The target is a DUF2513 domain-containing protein from Pseudomonas.

Target sequence: MKLDKEIVREILLAVEANDDAQSWMTLKIEGRSDKELSYHVMLLDEAGLLSGISLGGIGHFEWQPKRLTYRGHEFLDAVRDGEVWRRTKEGAEKVGGAGLGMLVELGKAYGKQIFKERLGIELP

Starting nanobody (VHH), numbered sequentially along the chain: QVQLQESGGGLVQAGGSLRLSCAASGSTFIIGFMGWYRQAPGKEREFVAGIYTSGKTKYADSVKGRFTISRDNAKNTVYLQMNSLKPEDTAVYYCAVRGLIYALERSLRPSGMDYWGQGTQVTVSS

Predicted starting complex, target first:
């Protein structure tokens, strides 16, 4: 299954919206399949953006998220902004369809860039 | 807030084709679904075609096989390719969007959409 860049922000937003950060959540997003969601939860857990767990068994593939990590919050806060996200996706296309790691770095970089543009303050 | 800009409407002969486009702009609203609806004179607005951010598509039975919806993932723009047009397709066509829904798929009735475009007229002459 290929990485879907649109689902990355969608999952992080859904996990952030979960009021019970101490319980594993059954993730549903309209228009997304359970397999697609579980696959990307697994990748986001491996990348350290959320805490996820495999509930898989015989003939069953399921991953559930619990909460965003600190790194996950930082990334989401940057790409929550529509212009940051637009630039992040555009930049990822220019580098030949960047993987998840590059997507994260681009989001952070564009987040800092837009902060500087709007407030005139350079962040370290 | 989302602003929707439709284009591509017009007059065409039966059997002809048109391509509609709808560009969404605005930084604070996160779109989960973009679609096309239409309203003929004296009739209620009805679903035509739509697409989720996943690329999953939905079509009204009356347009299946004739209309194709697509999305430019980088631009928040959807396109509706309308082929084999019939006089019955004559209507004002509206672009509409809905936010992300953290649940199973919901109804695509007009009342479930969050923002609407101004509409573009499509007229199919016999």
């Amino acid at each position: 299954m290929k990485l879907d860049k649109e689902i990355v922000r969608e999952i992080l937003l859904a996990v952030e919206a979960n009021d019970d950060a101490q319980s594993w959540m059954t993730l549903k997003i309209e228009g997304r399949s359970d397999k697609e969601l579980s696959y990307h939860v697994m990748l986001l857990d491996e990348a350290g953006l959320l805490s996820g767990i495999s509930l898989g068994g015989i003939g069953h593939f399921e991953w559930q998220p619990k909460r965003l990590t600190y790194r996950g919050h930082e990334f989401l806060d940057a790409v929550r902004d529509g212009e940051v996200w637009r630039r992040t996706k555009e930049g990822a296309e220019k580098v030949g369809g960047a993987g998840l790691g590059m997507l994260v770095e681009l989001g952070k970089a564009y987040g800092k860039q837009i902060f500087k543009e709007r407030l005139g303050i350079e962040l370290p | 807030q989302v602003q929707l800009q439709e284009s591509g409407g017009g007059l065409v002969q039966a059997g002809g084709s048109l391509r509609l486009s709808c560009a969404a702009s605005g930084s604070t609203f996160i779109i989960g679904f973009m679609g096309w609806y239409r309203q003929a004179p004296g009739k209620e607005r009805e679903f035509v075609a739509g697409i989720y951010t996943s690329g999953k598509t939905k079509y009204a039975d009356s347009v299946k096989g004739r209309f194709t919806i697509s999305r430019d993932n980088a631009k928040n723009t959807v396109y509706l390719q309308m082929n084999s047009l019939k006089p019955e397709d004559t209507a004002v066509y509206y672009c509409a969007v809905r936010g992300l829904i953290y649940a199973l798929e919901r109804s695509l009735r007009p009342s479930g959409m969050d923002y609407w475009g101004q509409g573009t007229q499509v007229t199919v002459s016999s």

All structures and outcomes here come from a prediction model rather than measurement, and real binding may differ.

## Design 1: I101F

I101F, in the nanobody's CDR3, gives a large predicted loss against the starting design. The parent's I101 makes a backbone-to-backbone hydrogen bond with target E30 and also rests against that residue. With phenylalanine, the model cannot place the nanobody reliably. The broad ring may be hard to accommodate while the two backbones stay close enough to pair.

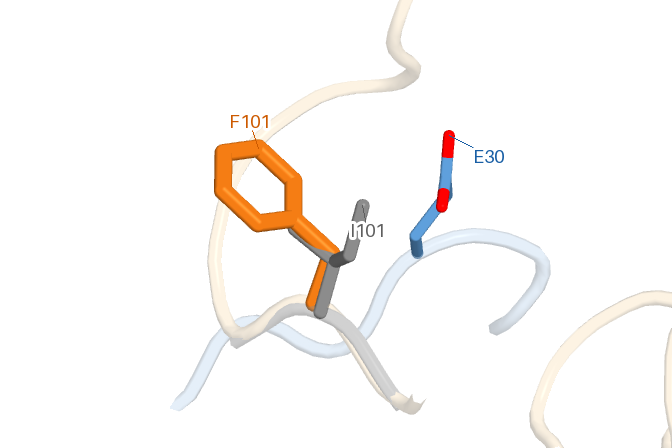
I101F beside target E30, with the old side chain in gray, the new one in orange and target residues in blue. Dashes in these pictures mark polar contacts in a single prediction; the text counts only contacts that most of the models share.

## Design 2: E105K

With E105K in CDR3, predicted binding is much weaker. Glutamate lies against E30 and G31 in a target loop, whereas lysine only grazes E30. Nanobody Y52 gains a hydrogen bond to E30, but that does not compensate. On charge alone, lysine looks the better neighbor for a glutamate, so the close fit against the loop may matter more here.

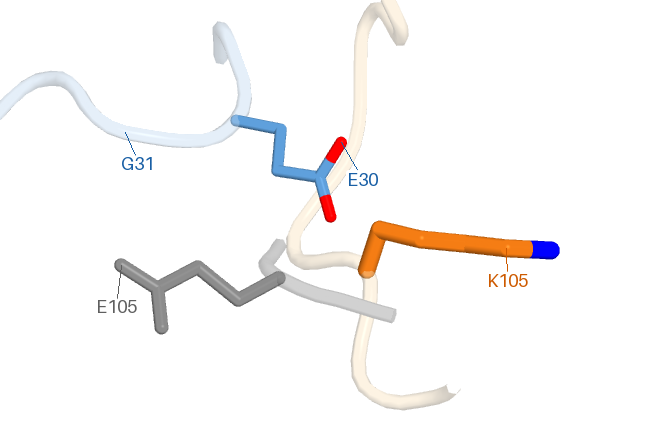
E105K with target E30 and G31.

## Design 3: S54N

S54N, in CDR2, makes a far poorer predicted binder. The parent's serine hydrogen-bonds to the backbone of target G31 and sits against R32, while the mutant has no dependable docked position. Asparagine can form hydrogen bonds too, but its larger amide probably cannot reproduce the geometry of a small hydroxyl so near the target's main chain.

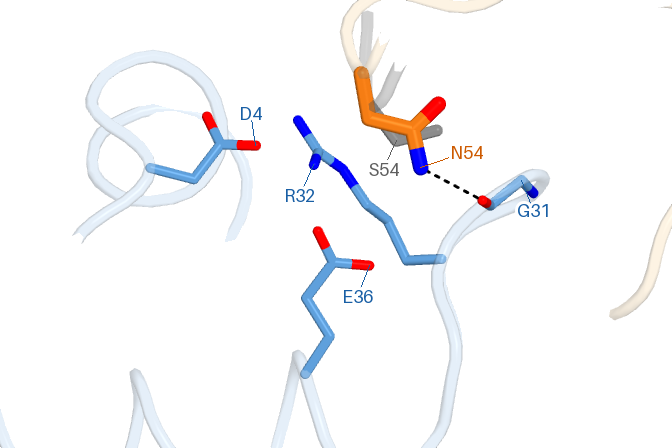
S54N with target D4, G31, R32 and E36.

## Design 4: I30W

The CDR1 mutation I30W scores far below the parent. Isoleucine contacts R9 and L13 on a target helix, where leucine and the aliphatic stem of arginine offer a natural surface for a nonpolar side chain. Tryptophan leaves the modelled complex uncertain. It is hydrophobic as well, so the likely difficulty is the size and shape of its indole.

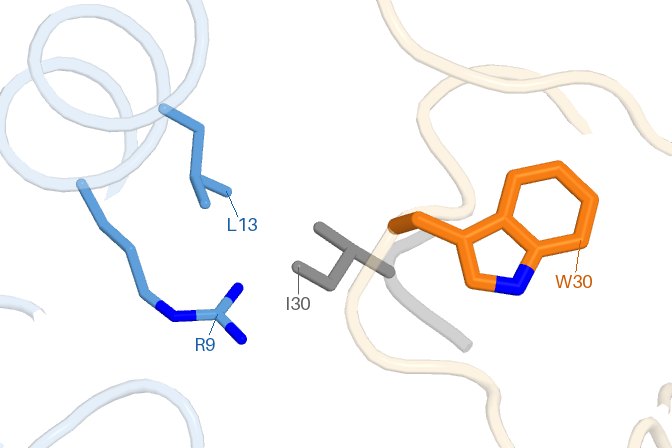
I30W with target R9 and L13.

## Design 5: Y52S

Y52S in CDR2 brings a large predicted loss. The tyrosine lies over target E30 and G31, and with serine the model finds no convincing arrangement of the two proteins. Glycine has no side chain, so it exposes a stretch of backbone that a flat ring can cover well. Serine keeps a hydroxyl but presumably gives up that coverage.

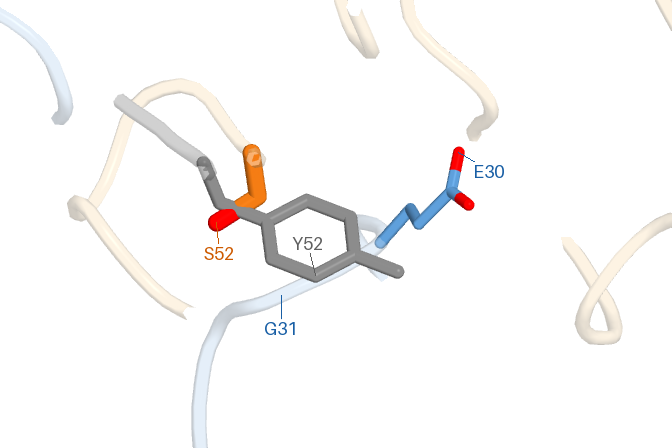
Y52S with target E30 and G31.

## Design 6: Y102K

Predicted binding is far weaker with Y102K in CDR3. The parent's ring rests on L13 and A14, a nonpolar patch on the target helix, and the lysine mutant cannot be docked with any certainty. A flexible chain ending in a charge is probably a poor substitute for an aromatic face on this surface.

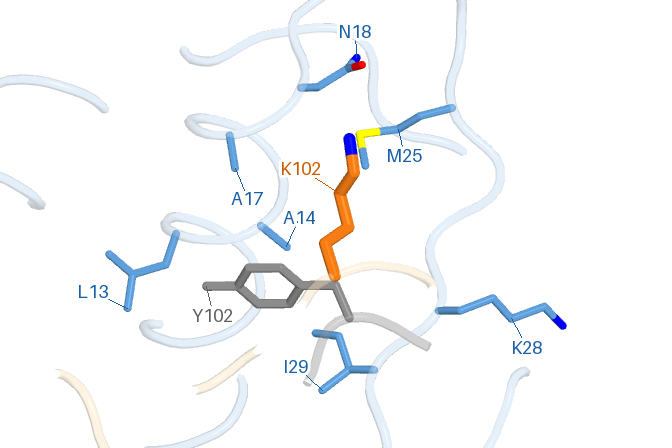
Y102K with target L13, A14, A17 and neighboring residues.

## Design 7: S54Q

S54Q also scores well below the parent. In place of serine's hydrogen bond to the target G31 backbone and its contact with R32, we get an unresolved binding mode. Glutamine is longer and more flexible than asparagine yet offers no rescue, which suggests that this CDR2 position needs a short polar group more than extra reach.

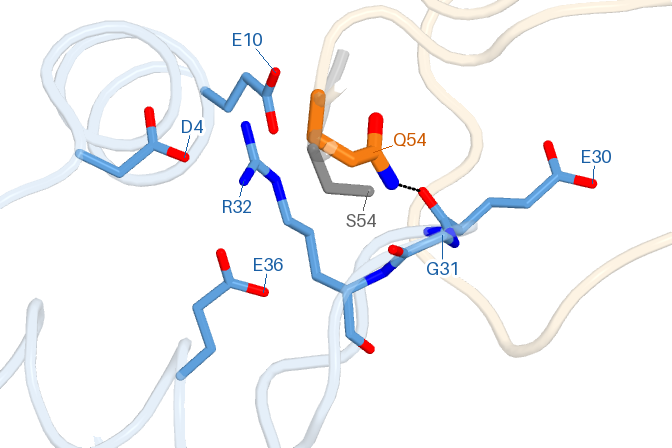
S54Q with target G31, R32 and the surrounding acidic residues.

## Design 8: E105R

E105R is a poorer predicted binder than the parent, though the drop is smaller than with lysine. Arginine gives up glutamate's snug contact with target E30 and G31 and only brushes E30, while nanobody Y52 again picks up a hydrogen bond to E30. Both basic residues thus fit the loop loosely. The contacts do not explain why arginine costs less.

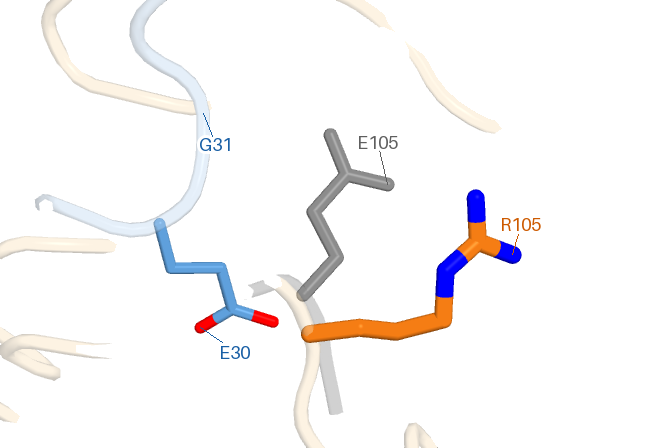
E105R with target E30 and G31.

## Design 9: Y102F

Y102F gives a clear predicted gain. Phenylalanine keeps tyrosine's contacts with target L13 and A14 and adds A17, a turn further along the helix. Removing the hydroxyl plausibly lets the ring settle more fully onto this nonpolar patch, a reading that also fits the loss with lysine. Nanobody T53 loses its hydrogen bond to target R32, but the balance is favorable, and Y102F becomes the parent.

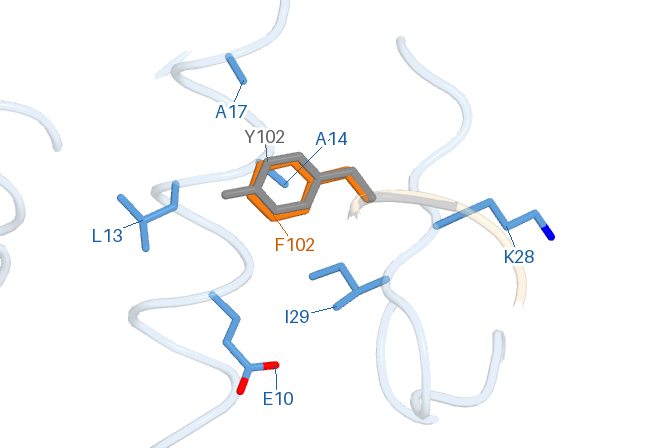
Y102F with target L13, A14, A17 and neighboring residues.

## Design 10: I30V

Adding I30V to the new parent leaves predicted binding essentially unchanged. Valine meets target R9 and L13 just as isoleucine does. It is one carbon smaller but still branched and nonpolar, which appears to be enough for this CDR1 contact. With no advantage from the swap, the parent keeps I30.

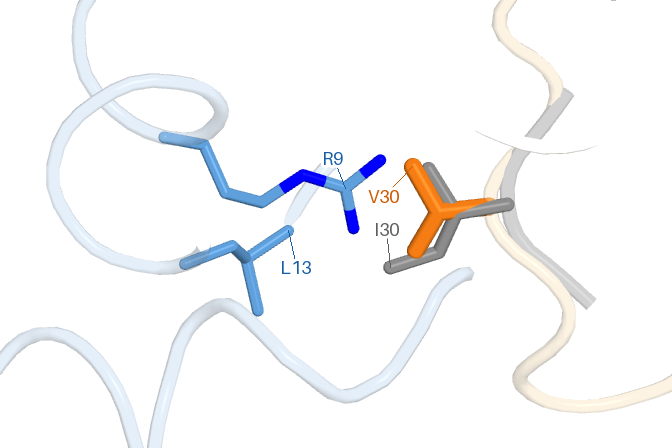
I30V with target R9 and L13.

## Design 11: L100Y

L100Y, in CDR3, produces a large predicted loss. Leucine leans on E10 of the target helix, and with tyrosine the model no longer settles on a trustworthy complex. A tyrosine hydroxyl could in principle bond to the glutamate, but the longer, rigid ring may not fit the space that leucine occupies.

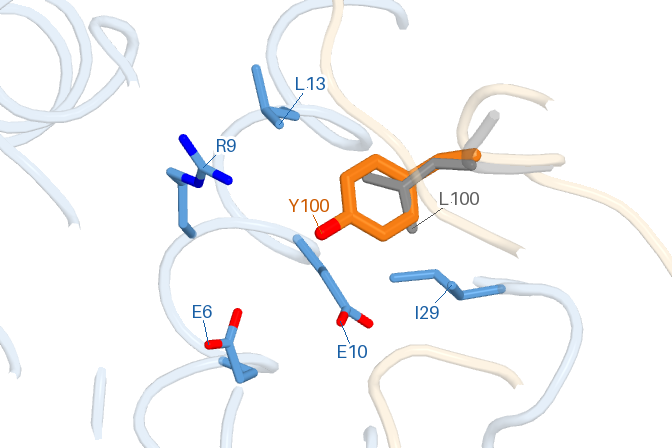
L100Y with target E10 and nearby E6, R9, L13 and I29.

## Design 12: S54T

With S54T, the design is a much poorer predicted binder. Threonine retains the hydroxyl chemistry of serine, which bonds to the target G31 backbone and nestles against R32, yet the docking becomes unreliable. An added methyl group is the only difference. Together with asparagine and glutamine, this points to a tight steric limit at nanobody position 54.

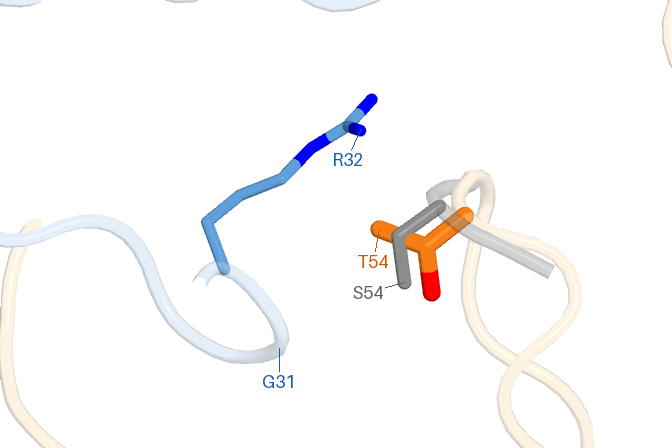
S54T with target G31 and R32.

## Design 13: I30Q

I30Q scores below the parent. Where isoleucine sits firmly on target R9 and L13, glutamine makes only glancing contact with them. Its polar amide is probably ill suited to that largely aliphatic surface. With valine tolerated and tryptophan strongly disfavored, the position seems to want a compact, nonpolar side chain.

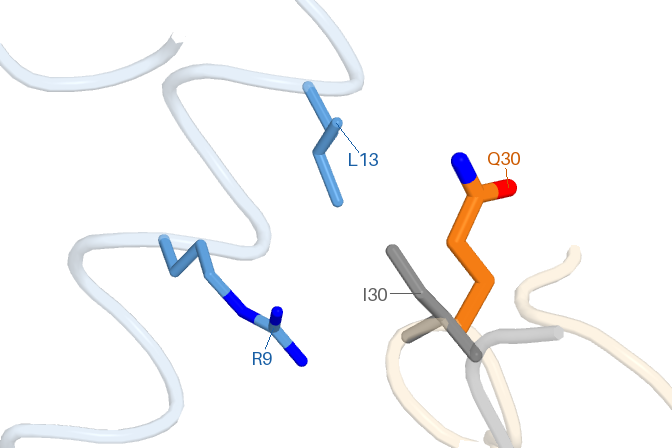
I30Q with target R9 and L13.

## Design 14: A103V

Predicted binding is much weaker with A103V in CDR3. The parent's alanine pairs its backbone with those of target K28 and E30, and the valine mutant has no well-defined placement. Valine has the same backbone groups, so the effect is presumably indirect: its branched side chain may crowd the interface or shift the loop out of register.

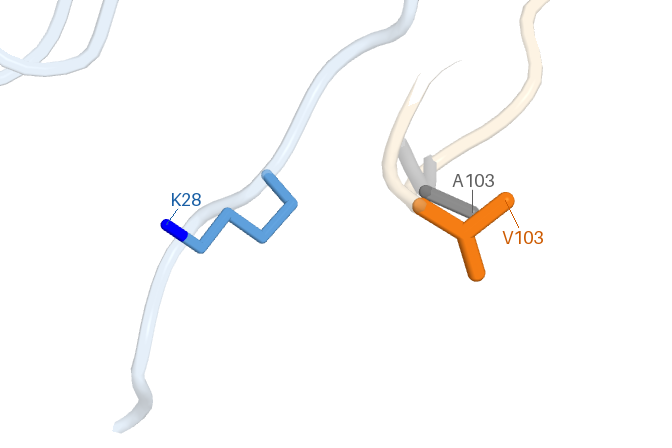
A103V with target K28.

## Design 15: Y52G

Y52G results in a large predicted loss. Glycine removes the whole side chain that covers target E30 and G31, and the model cannot position the mutant convincingly. It may also loosen CDR2, but since serine gives a similar result, the simplest explanation for both is the missing ring.

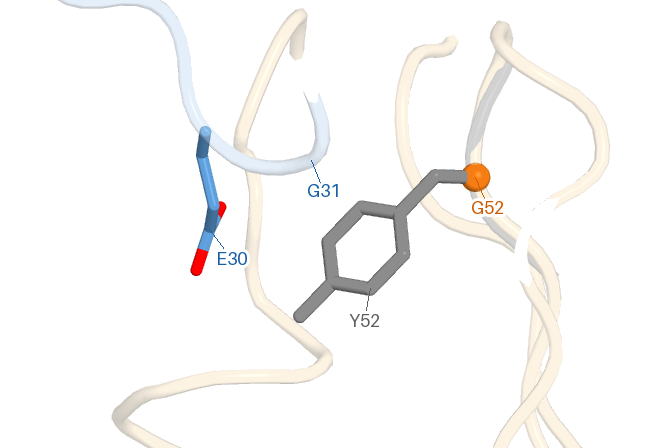
Y52G laid onto the earlier design's pose, with target E30 and G31.

## Design 16: E105S

E105S scores far below the parent. Serine keeps only a faint contact with target E30, in place of glutamate's fit against E30 and G31, and the hydrogen bond from nanobody Y52 to E30 appears once more. Because a neutral residue suffers too, added positive charge cannot be the whole explanation at this position. All three substitutions lose close contact with the loop, which is the likelier common cause.

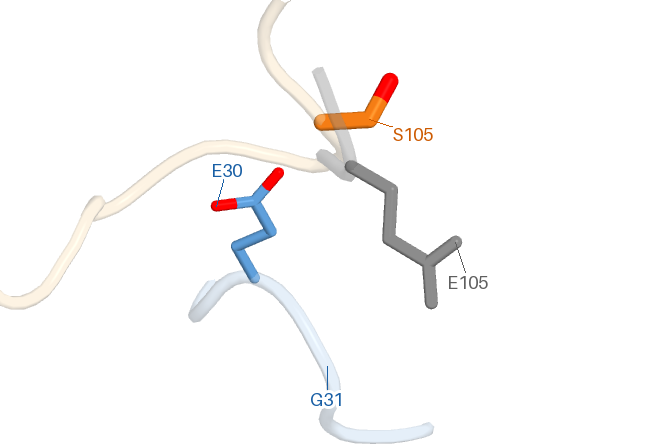
E105S with target E30 and G31.

## Design 17: R106I

R106I, in CDR3, makes a poorer predicted binder. The backbone hydrogen bond to target E30 is present with either residue, so the contacts do not account for the loss. Arginine may offer a favorable charge near that acidic residue, or isoleucine may alter the conformation of CDR3, but both ideas are conjecture.

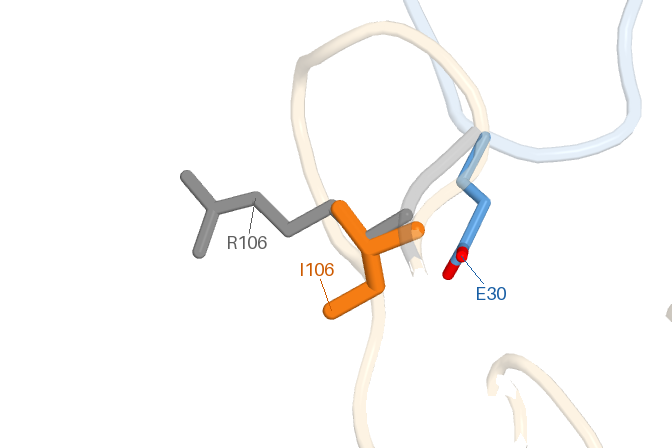
R106I with target E30.

## Design 18: L104P

With L104P in CDR3, predicted binding is clearly stronger. Proline rests against target K28 as leucine does, so no new contact explains the gain. Its ring restricts the backbone and may hold CDR3 in a shape that suits the pairing of neighboring A103 with target K28 and E30. The mutation is kept.

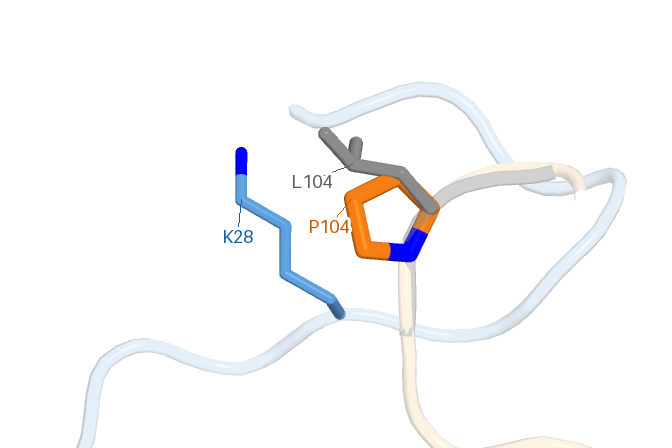
L104P with target K28.

## The resulting nanobody

The best design combines Y102F and L104P. It is a far better predicted binder than the starting nanobody, and its interface is modelled with confidence.

Final sequence: QVQLQESGGGLVQAGGSLRLSCAASGSTFIIGFMGWYRQAPGKEREFVAGIYTSGKTKYADSVKGRFTISRDNAKNTVYLQMNSLKPEDTAVYYCAVRGLIFAPERSLRPSGMDYWGQGTQVTVSS

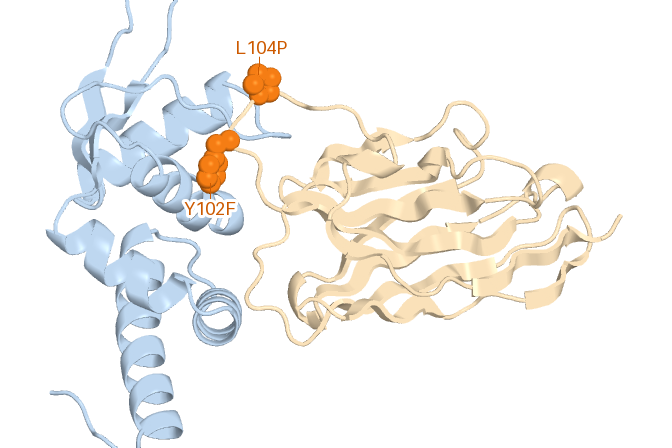
The whole final complex, with the target in pale blue, the nanobody in pale orange and the side chains that differ from the start as orange spheres.

## What the predictions favor

The target offers two main surfaces, a loop from K28 to R32 and a helix bearing R9, E10, L13, A14 and A17. On the loop, the predictions favor close backbone pairing, with nanobody I101 and A103 bonded to target E30 and A103 also to K28. Bulkier residues at either nanobody position are strongly disfavored, while proline at 104 helps, perhaps by stiffening CDR3.

Target E30 is the hub of this loop. Nanobody R98 forms a salt bridge with it, although that position is untested, and R106 bonds to it through the backbone and is preferred over isoleucine. The ring of nanobody Y52 and the glutamate at 105 cover target E30 and G31, and are best left in place: neither small residues at 52 nor basic residues or serine at 105 match them. Nanobody position 54, beside target G31 and R32, favors serine so strictly that even threonine is poorly tolerated.

On the helix, the predictions favor nonpolar side chains of the right size. That means phenylalanine at nanobody position 102 for target L13, A14 and A17, isoleucine or valine at 30 for R9 and L13, and leucine at 100 for E10, which also takes a hydrogen bond from the untested nanobody T53. The changes to avoid here are a charged residue at 102, a polar one at 30, and large aromatic rings at 30 or 100.